# Side-chain swaps in a nanobody against a HicB family antitoxin

The site on this type II toxin-antitoxin system HicB family antitoxin, from an Acidobacteriota bacterium, poses a mixed chemical problem. Arginine-rich helices lie beside an acidic strand, with aliphatic and aromatic side chains among the charges, so a binder must cover nonpolar surface without leaving buried charges unpaired.

Target sequence: MADHRVIYRRSPKGGWVASVEGVRRCRGRGRTLRQARRQLRAALARVVEDPYSIDFVEDVRLPPPARRLIVQHWAARRRLEKETARANGATRVALDALLLLRLDVKDAADLLGLPPLKLQKLRGPRARAKRTAVETVAG

Starting nanobody: QVQLVESGGGLVQAGDSLRLSCAASGRISDFTFMGWFRQAPGKERERVASINLLIGPKDYADSVKGRFTISRDNAKRTLYLQMNTLKPEDTAVYYCAASDWDGRWYWGQGTQVTVSS

Backbone model:
Amino acid sequence: MADHRVIYRRSPKGGWVASVEGVRRCRGRGRTLRQARRQLRAALARVVEDPYSIDFVEDVRLPPPARRLIVQHWAARRRLEKETARANGATRVALDALLLLRLDVKDAADLLGLPPLKLQKLRGPRARAKRTAVETVAG
Amino acid sequence: QVQLVESGGGLVQAGDSLRLSCAASGRISDFTFMGWFRQAPGKERERVASINLLIGPKDYADSVKGRFTISRDNAKRTLYLQMNTLKPEDTAVYYCAASDWDGRWYWGQGTQVTVSS
Repeated sequence: MADHRVIYRRSPKGGWVASVEGVRRCRGRGRTLRQARRQLRAALARVVEDPYSIDFVEDVRLPPPARRLIVQHWAARRRLEKETARANGATRVALDALLLLRLDVKDAADLLGLPPLKLQKLRGPRARAKRTAVETVAG
Repeated sequence: QVQLVESGGGLVQAGDSLRLSCAASGRISDFTFMGWFRQAPGKERERVASINLLIGPKDYADSVKGRFTISRDNAKRTLYLQMNTLKPEDTAVYYCAASDWDGRWYWGQGTQVTVSS
């Protein structure tokens, strides 16, 4: 039932050394985290009765500057996702206005600087005049 | 051949709470990343909450910070999303996703959450 904390540290020669917190003489070494983990499970099998019933809680140890860069990476990815959604919303509003002026979708695409297929995607699930009743699928 | 199955969706009133569950056919420790995503009609799929299982940080979309909490129970092989103070704009199909140590991605079938005003 208890989770075991597995600590991964960089080896001086490169690669990783994995160990289980509170378990001595049980290490896994590998060039990658995955390899080190596999070797740790193999080593653990020699010191515990049911090694495959043990759940790990992973703790990859990196210097604080590296951890901060990873956090910054995820923050930037989230910001990109948010700004993409905002841009798509603005495009949808502009497209709707142009269509109210009865512009052809091809002209709207040229004015907005976007491919017509992307504009169709942004219009959402509007019924098409042609064969729209056939394509109704519960969402 | 890992499978993820979401449950716990439904129709609720604004201000209510709801907890989503994602049952995994394998151990949670076999993943390096898990998260919840949602897609409302006519909108793109967006990340709601996630856990990097290697370095530990949880990440939340700004729109749900302070209201939603992601958590896991390794023994039950389950990922949770606790959704408090629900709003109509939270209406969407919610998906569970995970990446394993081989870099493979798995997605659930989704569970509908509908919040009425």

All structures and outcomes here are computed from models of the interface, and none is measured. Residues are numbered sequentially along each chain, not by an antibody scheme. Each candidate is built on and compared with the incumbent, the best design so far.

## Phe33→Ile, Asp59→Ser, Gly103→Tyr

According to the prediction, this variant binds worse than the incumbent, here the starting design. Binder Asp59 forms a salt bridge with target Arg78 that serine cannot replace, while binder Phe33 and Gly103 have no steady partner. The candidate has no reliable pose, so the cause stays open.

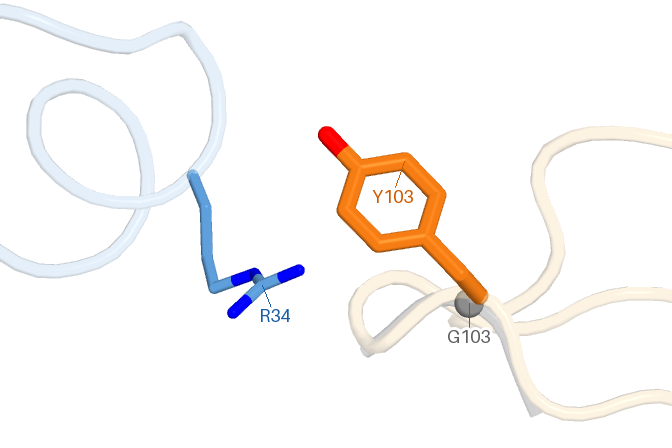
Gly103→Tyr is laid onto the earlier pose near target Arg34, with the old side chain gray, the new one orange and the target blue. Here and below, any dashes link polar atoms that lie close in one sampled model; a bond that most other predictions lack is treated as absent in the text.

## Arg27→Lys, Phe33→Lys, Ile55→Arg

Carrying these swaps, the binder is predicted to be impaired relative to the incumbent. Binder Arg27 hydrogen-bonds to the backbone of target Tyr52, and binder Ile55 rests against target Arg67 and Ile70. A new positive charge beside that arginine may be repelled, although the candidate's placement is too uncertain to show it.

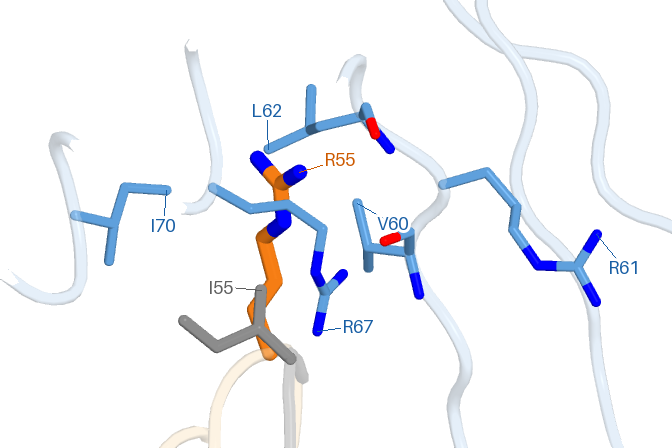
Ile55→Arg is laid onto the earlier pose among target Val60, Arg67 and Ile70.

## Gly103→Asp

The Gly103→Asp mutant should bind less avidly than the incumbent. This CDR3 glycine makes no lasting target contact and the mutant cannot be placed confidently, so contacts offer no explanation. The loop may need glycine's small size or backbone freedom.

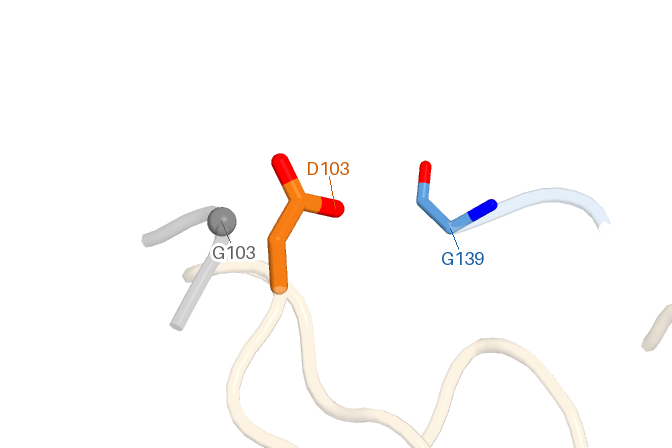
Gly103→Asp is shown with target Gly139.

## Ser29→His, Ile55→Phe, Asp102→Ser

The binder with these swaps should bind less avidly than the incumbent. Serine gives up the salt bridge from binder Asp102 to target Arg34. Rings also replace binder Ser29, which lies against target Phe56, and binder Ile55. Without a dependable pose, lost charge and crowding both remain plausible.

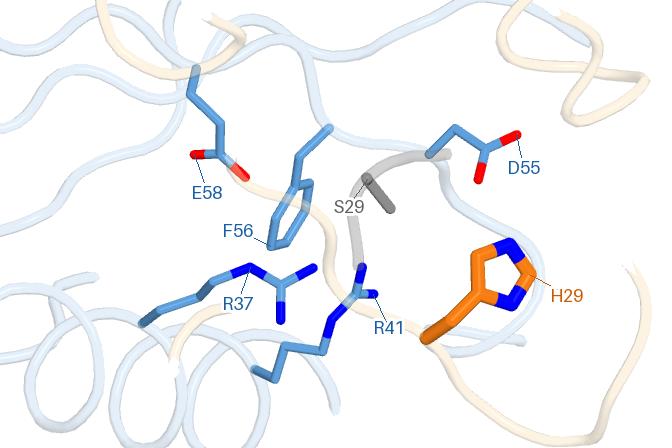
Ser29→His is overlaid on the earlier pose near target Arg37 and Phe56.

## Trp101→Tyr, Asp102→Tyr

These CDR3 swaps are expected to weaken the complex. Binder Trp101 spreads across target Leu33, Arg34, Arg37 and Glu58, next to the Asp102 salt bridge. The tyrosines offer a smaller ring at 101 and no charge at 102, which may be why no clear binding mode emerges.

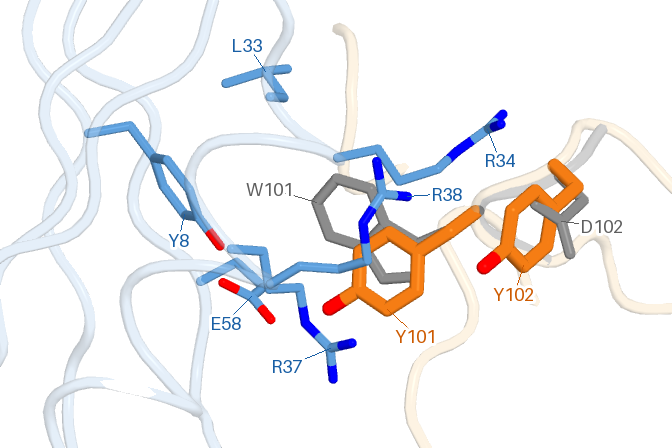
Trp101→Tyr and Asp102→Tyr are laid onto the earlier pose by target Leu33, Arg34 and Arg37.

## Leu53→Ile, Trp101→Phe, Asp102→Arg

The short version for this set is likely worse binding. Binder Leu53 only grazes target Glu58, but the other swaps shrink the CDR3 ring and put a positive charge where an acid pairs with target Arg34. Repulsion is a reasonable guess, though the new pose is unresolved.

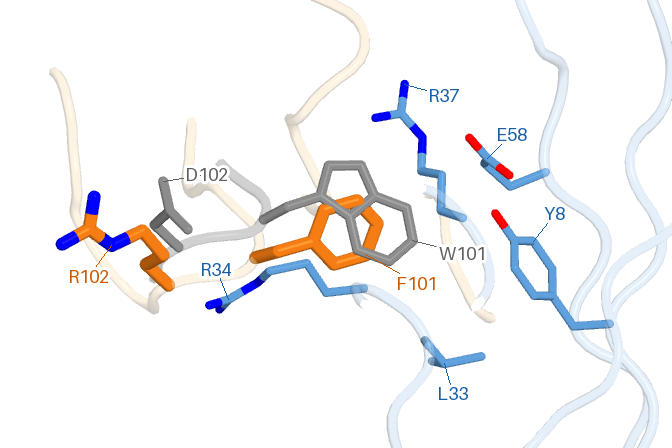
Trp101→Phe and Asp102→Arg are overlaid on the earlier pose by target Leu33, Arg34 and Arg37.

## Arg27→Lys, Asn52→Asp, Asp102→Gly

According to the prediction, this variant binds worse than the incumbent. Glycine removes the acid facing target Arg34, and binder Asn52, which brushes target Trp74, becomes charged. Lysine may also miss the backbone bond to target Tyr52. No trustworthy pose separates these possibilities.

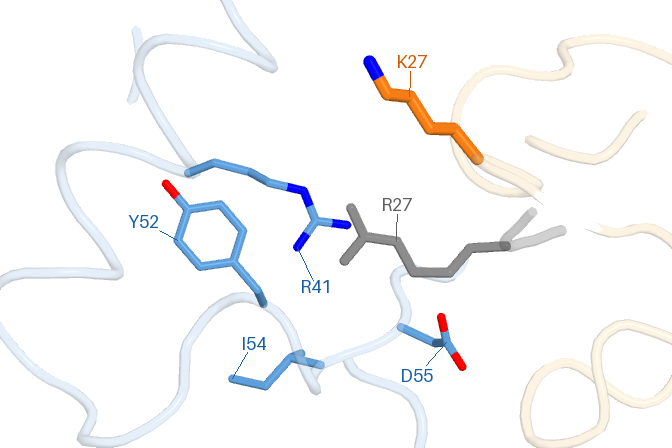
Arg27→Lys is laid onto the earlier pose near target Arg41 and Tyr52.

## Asn52→Phe, Trp101→Lys, Asp102→Tyr

Carrying these swaps, the binder is impaired in modelled binding. A flexible cation replaces the broad indole against target Arg34 and Arg37, and the neighbouring acid disappears. That probably suits an arginine-rich patch poorly, but the new contacts cannot be assigned.

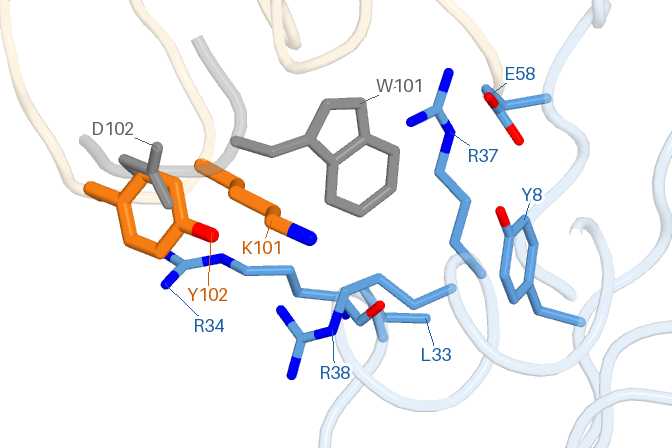
Trp101→Lys and Asp102→Tyr are overlaid on the earlier pose by target Arg34, Arg37 and Glu58.

## Leu53→Phe, Leu54→Phe

This CDR2 mutant should bind less avidly than the incumbent. Binder Leu54 lies against target Glu58 and shares a backbone hydrogen bond with target Val60. Such pairing needs close approach, which bulky rings could obstruct, and the candidate finds no convincing pose.

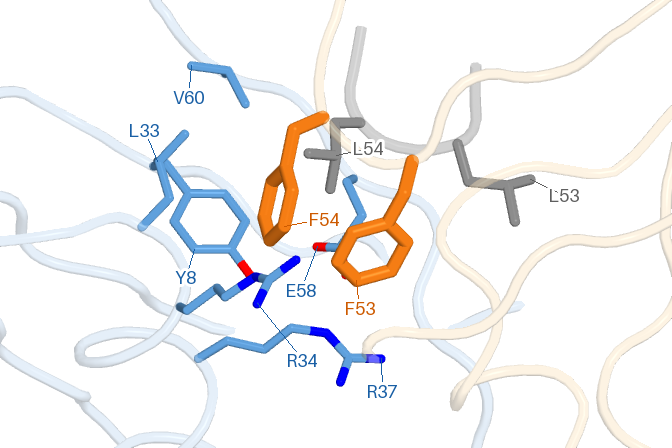
Leu53→Phe and Leu54→Phe are shown with target Leu33, Arg37, Glu58 and Val60.

## Asp30→Gln, Asn52→Tyr, Leu53→Tyr

The binder with these swaps should bind less avidly than the incumbent. In CDR1, Asp30 forms a salt bridge with target Arg37 that neutral glutamine cannot keep. The tyrosines add bulk where contact with target Trp74 and Glu58 is faint. With the pose uncertain, either effect could contribute.

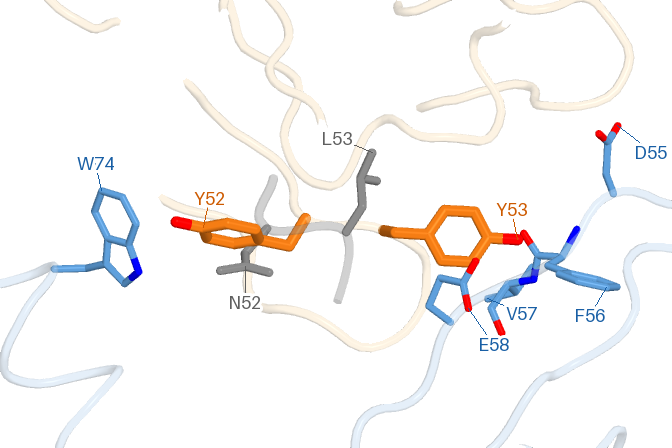
Asn52→Tyr and Leu53→Tyr are laid onto the earlier pose with target Phe56, Glu58 and Trp74.

## Ser29→Met, Leu53→Phe, Leu54→Gly

This combination is expected to weaken the complex. Glycine removes the side chain lying on target Glu58 and may loosen the backbone paired with target Val60, while methionine adds length near target Phe56. No reliable pose results, and the starting design remains the incumbent.

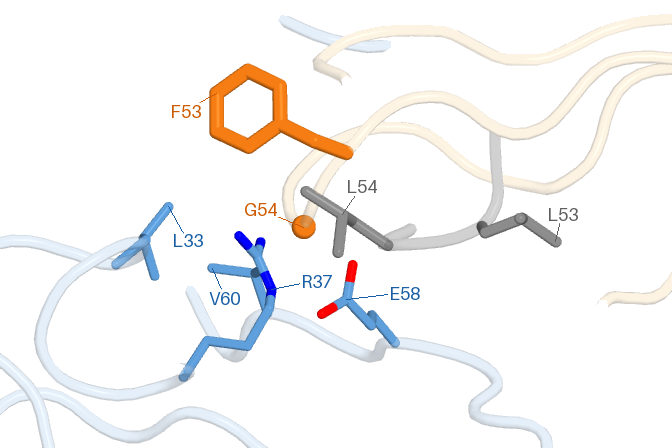
Leu53→Phe and Leu54→Gly are shown with target Arg37, Glu58 and Val60.

## Ile28→Gly, Asn52→Pro

The short version for this pair is likely better binding. Binder Pro52 sits against target Trp74, which asparagine only brushes, and binder Gly28 lightly touches target Tyr52, whereas isoleucine has no steady partner. The pose shifts, bringing binder Phe33 and the Ile55 backbone onto the same tryptophan, while binder Arg27 loses its backbone hydrogen bond but escapes the like charge of target Arg41. Both swaps are carried forward.

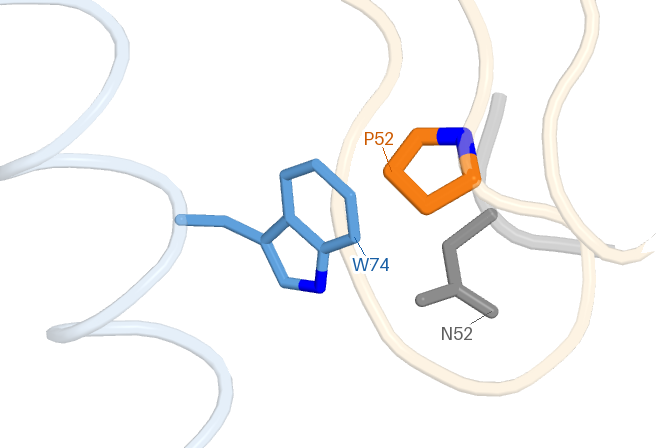
Asn52→Pro is shown with target Trp74.

## Pro52→Asn

According to the prediction, the Pro52→Asn variant binds better than the incumbent. Contact with target Trp74 fades at binder positions 52 and 33, but in the shifted pose binder Asp59 gains a salt bridge with target Arg78, which may outweigh the loss. The reversion is kept. Ile28→Gly is now the only difference from the start, so it improves predicted binding without the proline.

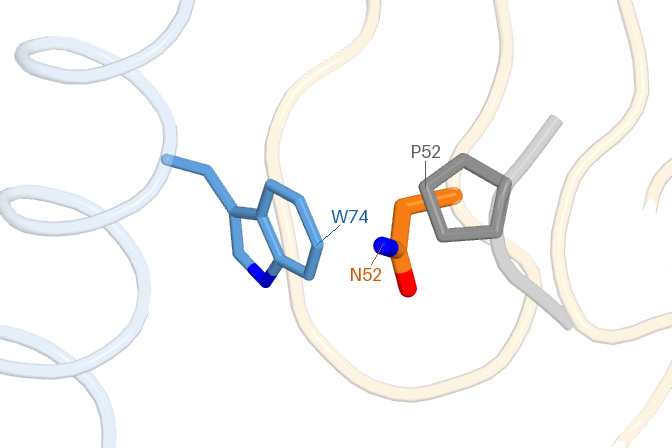
Pro52→Asn is shown with target Trp74.

## Asp30→Glu, Ile55→Met

Carrying these swaps, the binder is predicted to be severely impaired. In the incumbent, binder Asp30 pairs with target Arg37, and binder Ile55 fits against target Val60, Arg67 and Ile70. The swaps preserve charge and nonpolar character, yet no credible pose remains, suggesting that length or branching matters at one or both positions.

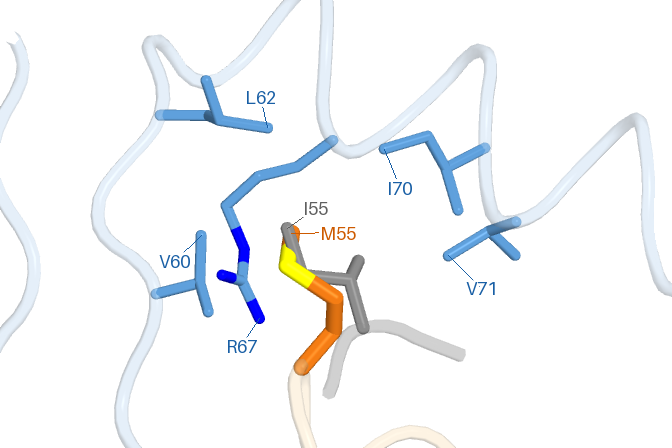
Ile55→Met is shown among target Val60, Arg67 and Ile70.

## Phe31→Leu, Pro57→Phe

This mutant should bind less avidly than the incumbent. Binder Phe57 keeps proline's contact with target Val71 and also reaches target Trp74, while neither residue at binder position 31 has a steady partner. As the pose shifts, binder Ile55 loses its packing against target Val60 and Arg67 and its bond to Trp74, although CDR2 gains backbone hydrogen bonds to the first two. The lost packing, or a structural role for Phe31, might explain the result.

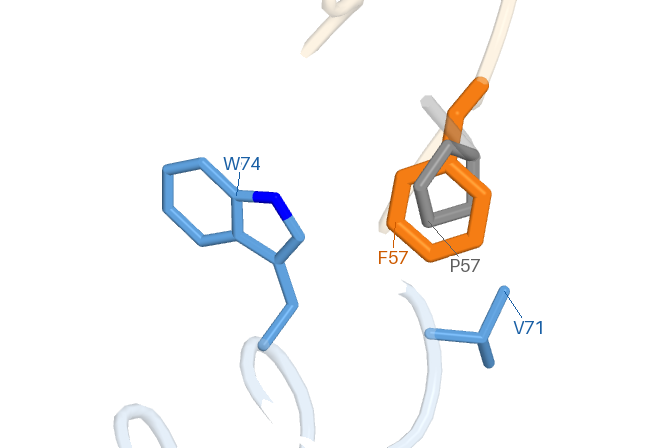
Pro57→Phe is shown by target Val71 and Trp74, with the old binder laid onto the new pose.

## Asn52→Pro, Gly56→Ser, Pro57→Phe

The binder with these CDR2 swaps should bind more avidly than the incumbent. Binder Pro52, Phe57 and Phe33 now gather around target Trp74, and the backbone bond from binder Leu54 to target Val60 returns, though binder Ile55 loses some packing. Binder position 56 trades faint contact with target Val71 and Trp74 for faint contact with Glu58 and Arg67.

All three swaps are kept. Pro52 and Phe57 each appear in a less favored design above, so their value probably depends on their neighbours, and no single swap can take the credit.

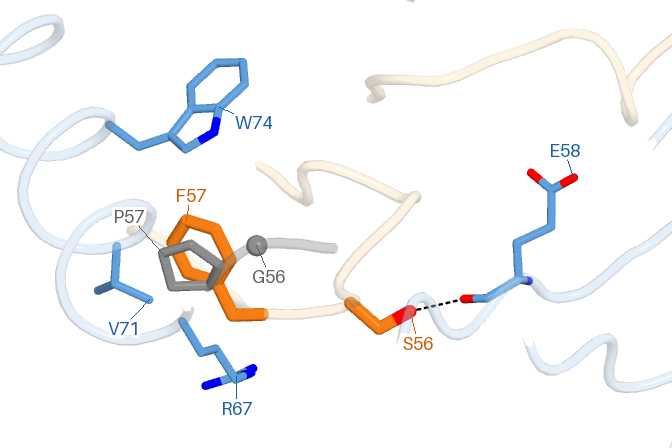
Gly56→Ser and Pro57→Phe are shown by target Glu58, Arg67, Val71 and Trp74, with the old binder laid onto the new pose.

## Gly28→Thr, Pro52→Leu, Ser99→Lys

These swaps are expected to strengthen the complex, and they are kept. Their own contacts do not explain the gain: binder Thr28 loses glycine's slight touch on target Asp55, binder Leu52 only skims target Ile70 and Trp74, and binder position 99 has no steady partner before or after. The effect may be indirect. Binder Glu44, Arg47 and Ile55 gain packing against target Asn88, Trp74 and Arg67 respectively, while some packing against target Arg78 and Asp55 is lost.

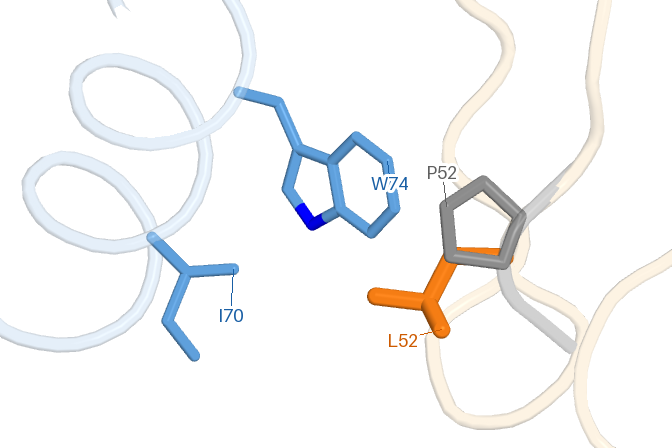
Pro52→Leu is shown with target Ile70 and Trp74.

## The resulting design and the target's preferences

The best design overall carries Ile28→Thr, Asn52→Leu, Gly56→Ser, Pro57→Phe and Ser99→Lys. It is predicted to bind far better than the start, through a confidently modelled interface.

Final sequence: QVQLVESGGGLVQAGDSLRLSCAASGRTSDFTFMGWFRQAPGKERERVASILLLISFKDYADSVKGRFTISRDNAKRTLYLQMNTLKPEDTAVYYCAAKDWDGRWYWGQGTQVTVSS

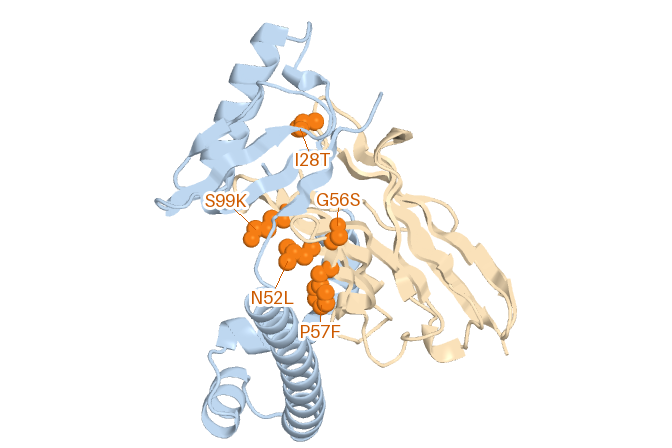
The whole final complex shows the target in pale blue and the binder in pale orange, with side chains that differ from the start as orange spheres.

The predictions favor acids facing the target's arginines: binder Asp30 at Arg37, Asp102 at Arg34, Asp59 and Asp62 at Arg78, and Glu44 at Arg92. Binder Arg47 supplies the opposite pairing with target Glu81.

For packing, they favor a broad aromatic at binder position 101, leucine at 54 with its backbone paired to target Val60, and branched isoleucine at 55 against target Arg67 and Ile70. Binder Phe33, Arg47 and Phe57 cover target Trp74, and the preferred residues at binder positions 52 and 57 appear to depend on context.

The predictions disfavor aspartate in place of binder Gly103. They also disfavor candidates that remove or lengthen the paired acids, replace Trp101 or Ile55, put aromatic rings at 53 and 54, or add cations beside target arginines. Those swaps occur only in combination, so their individual costs remain inferences.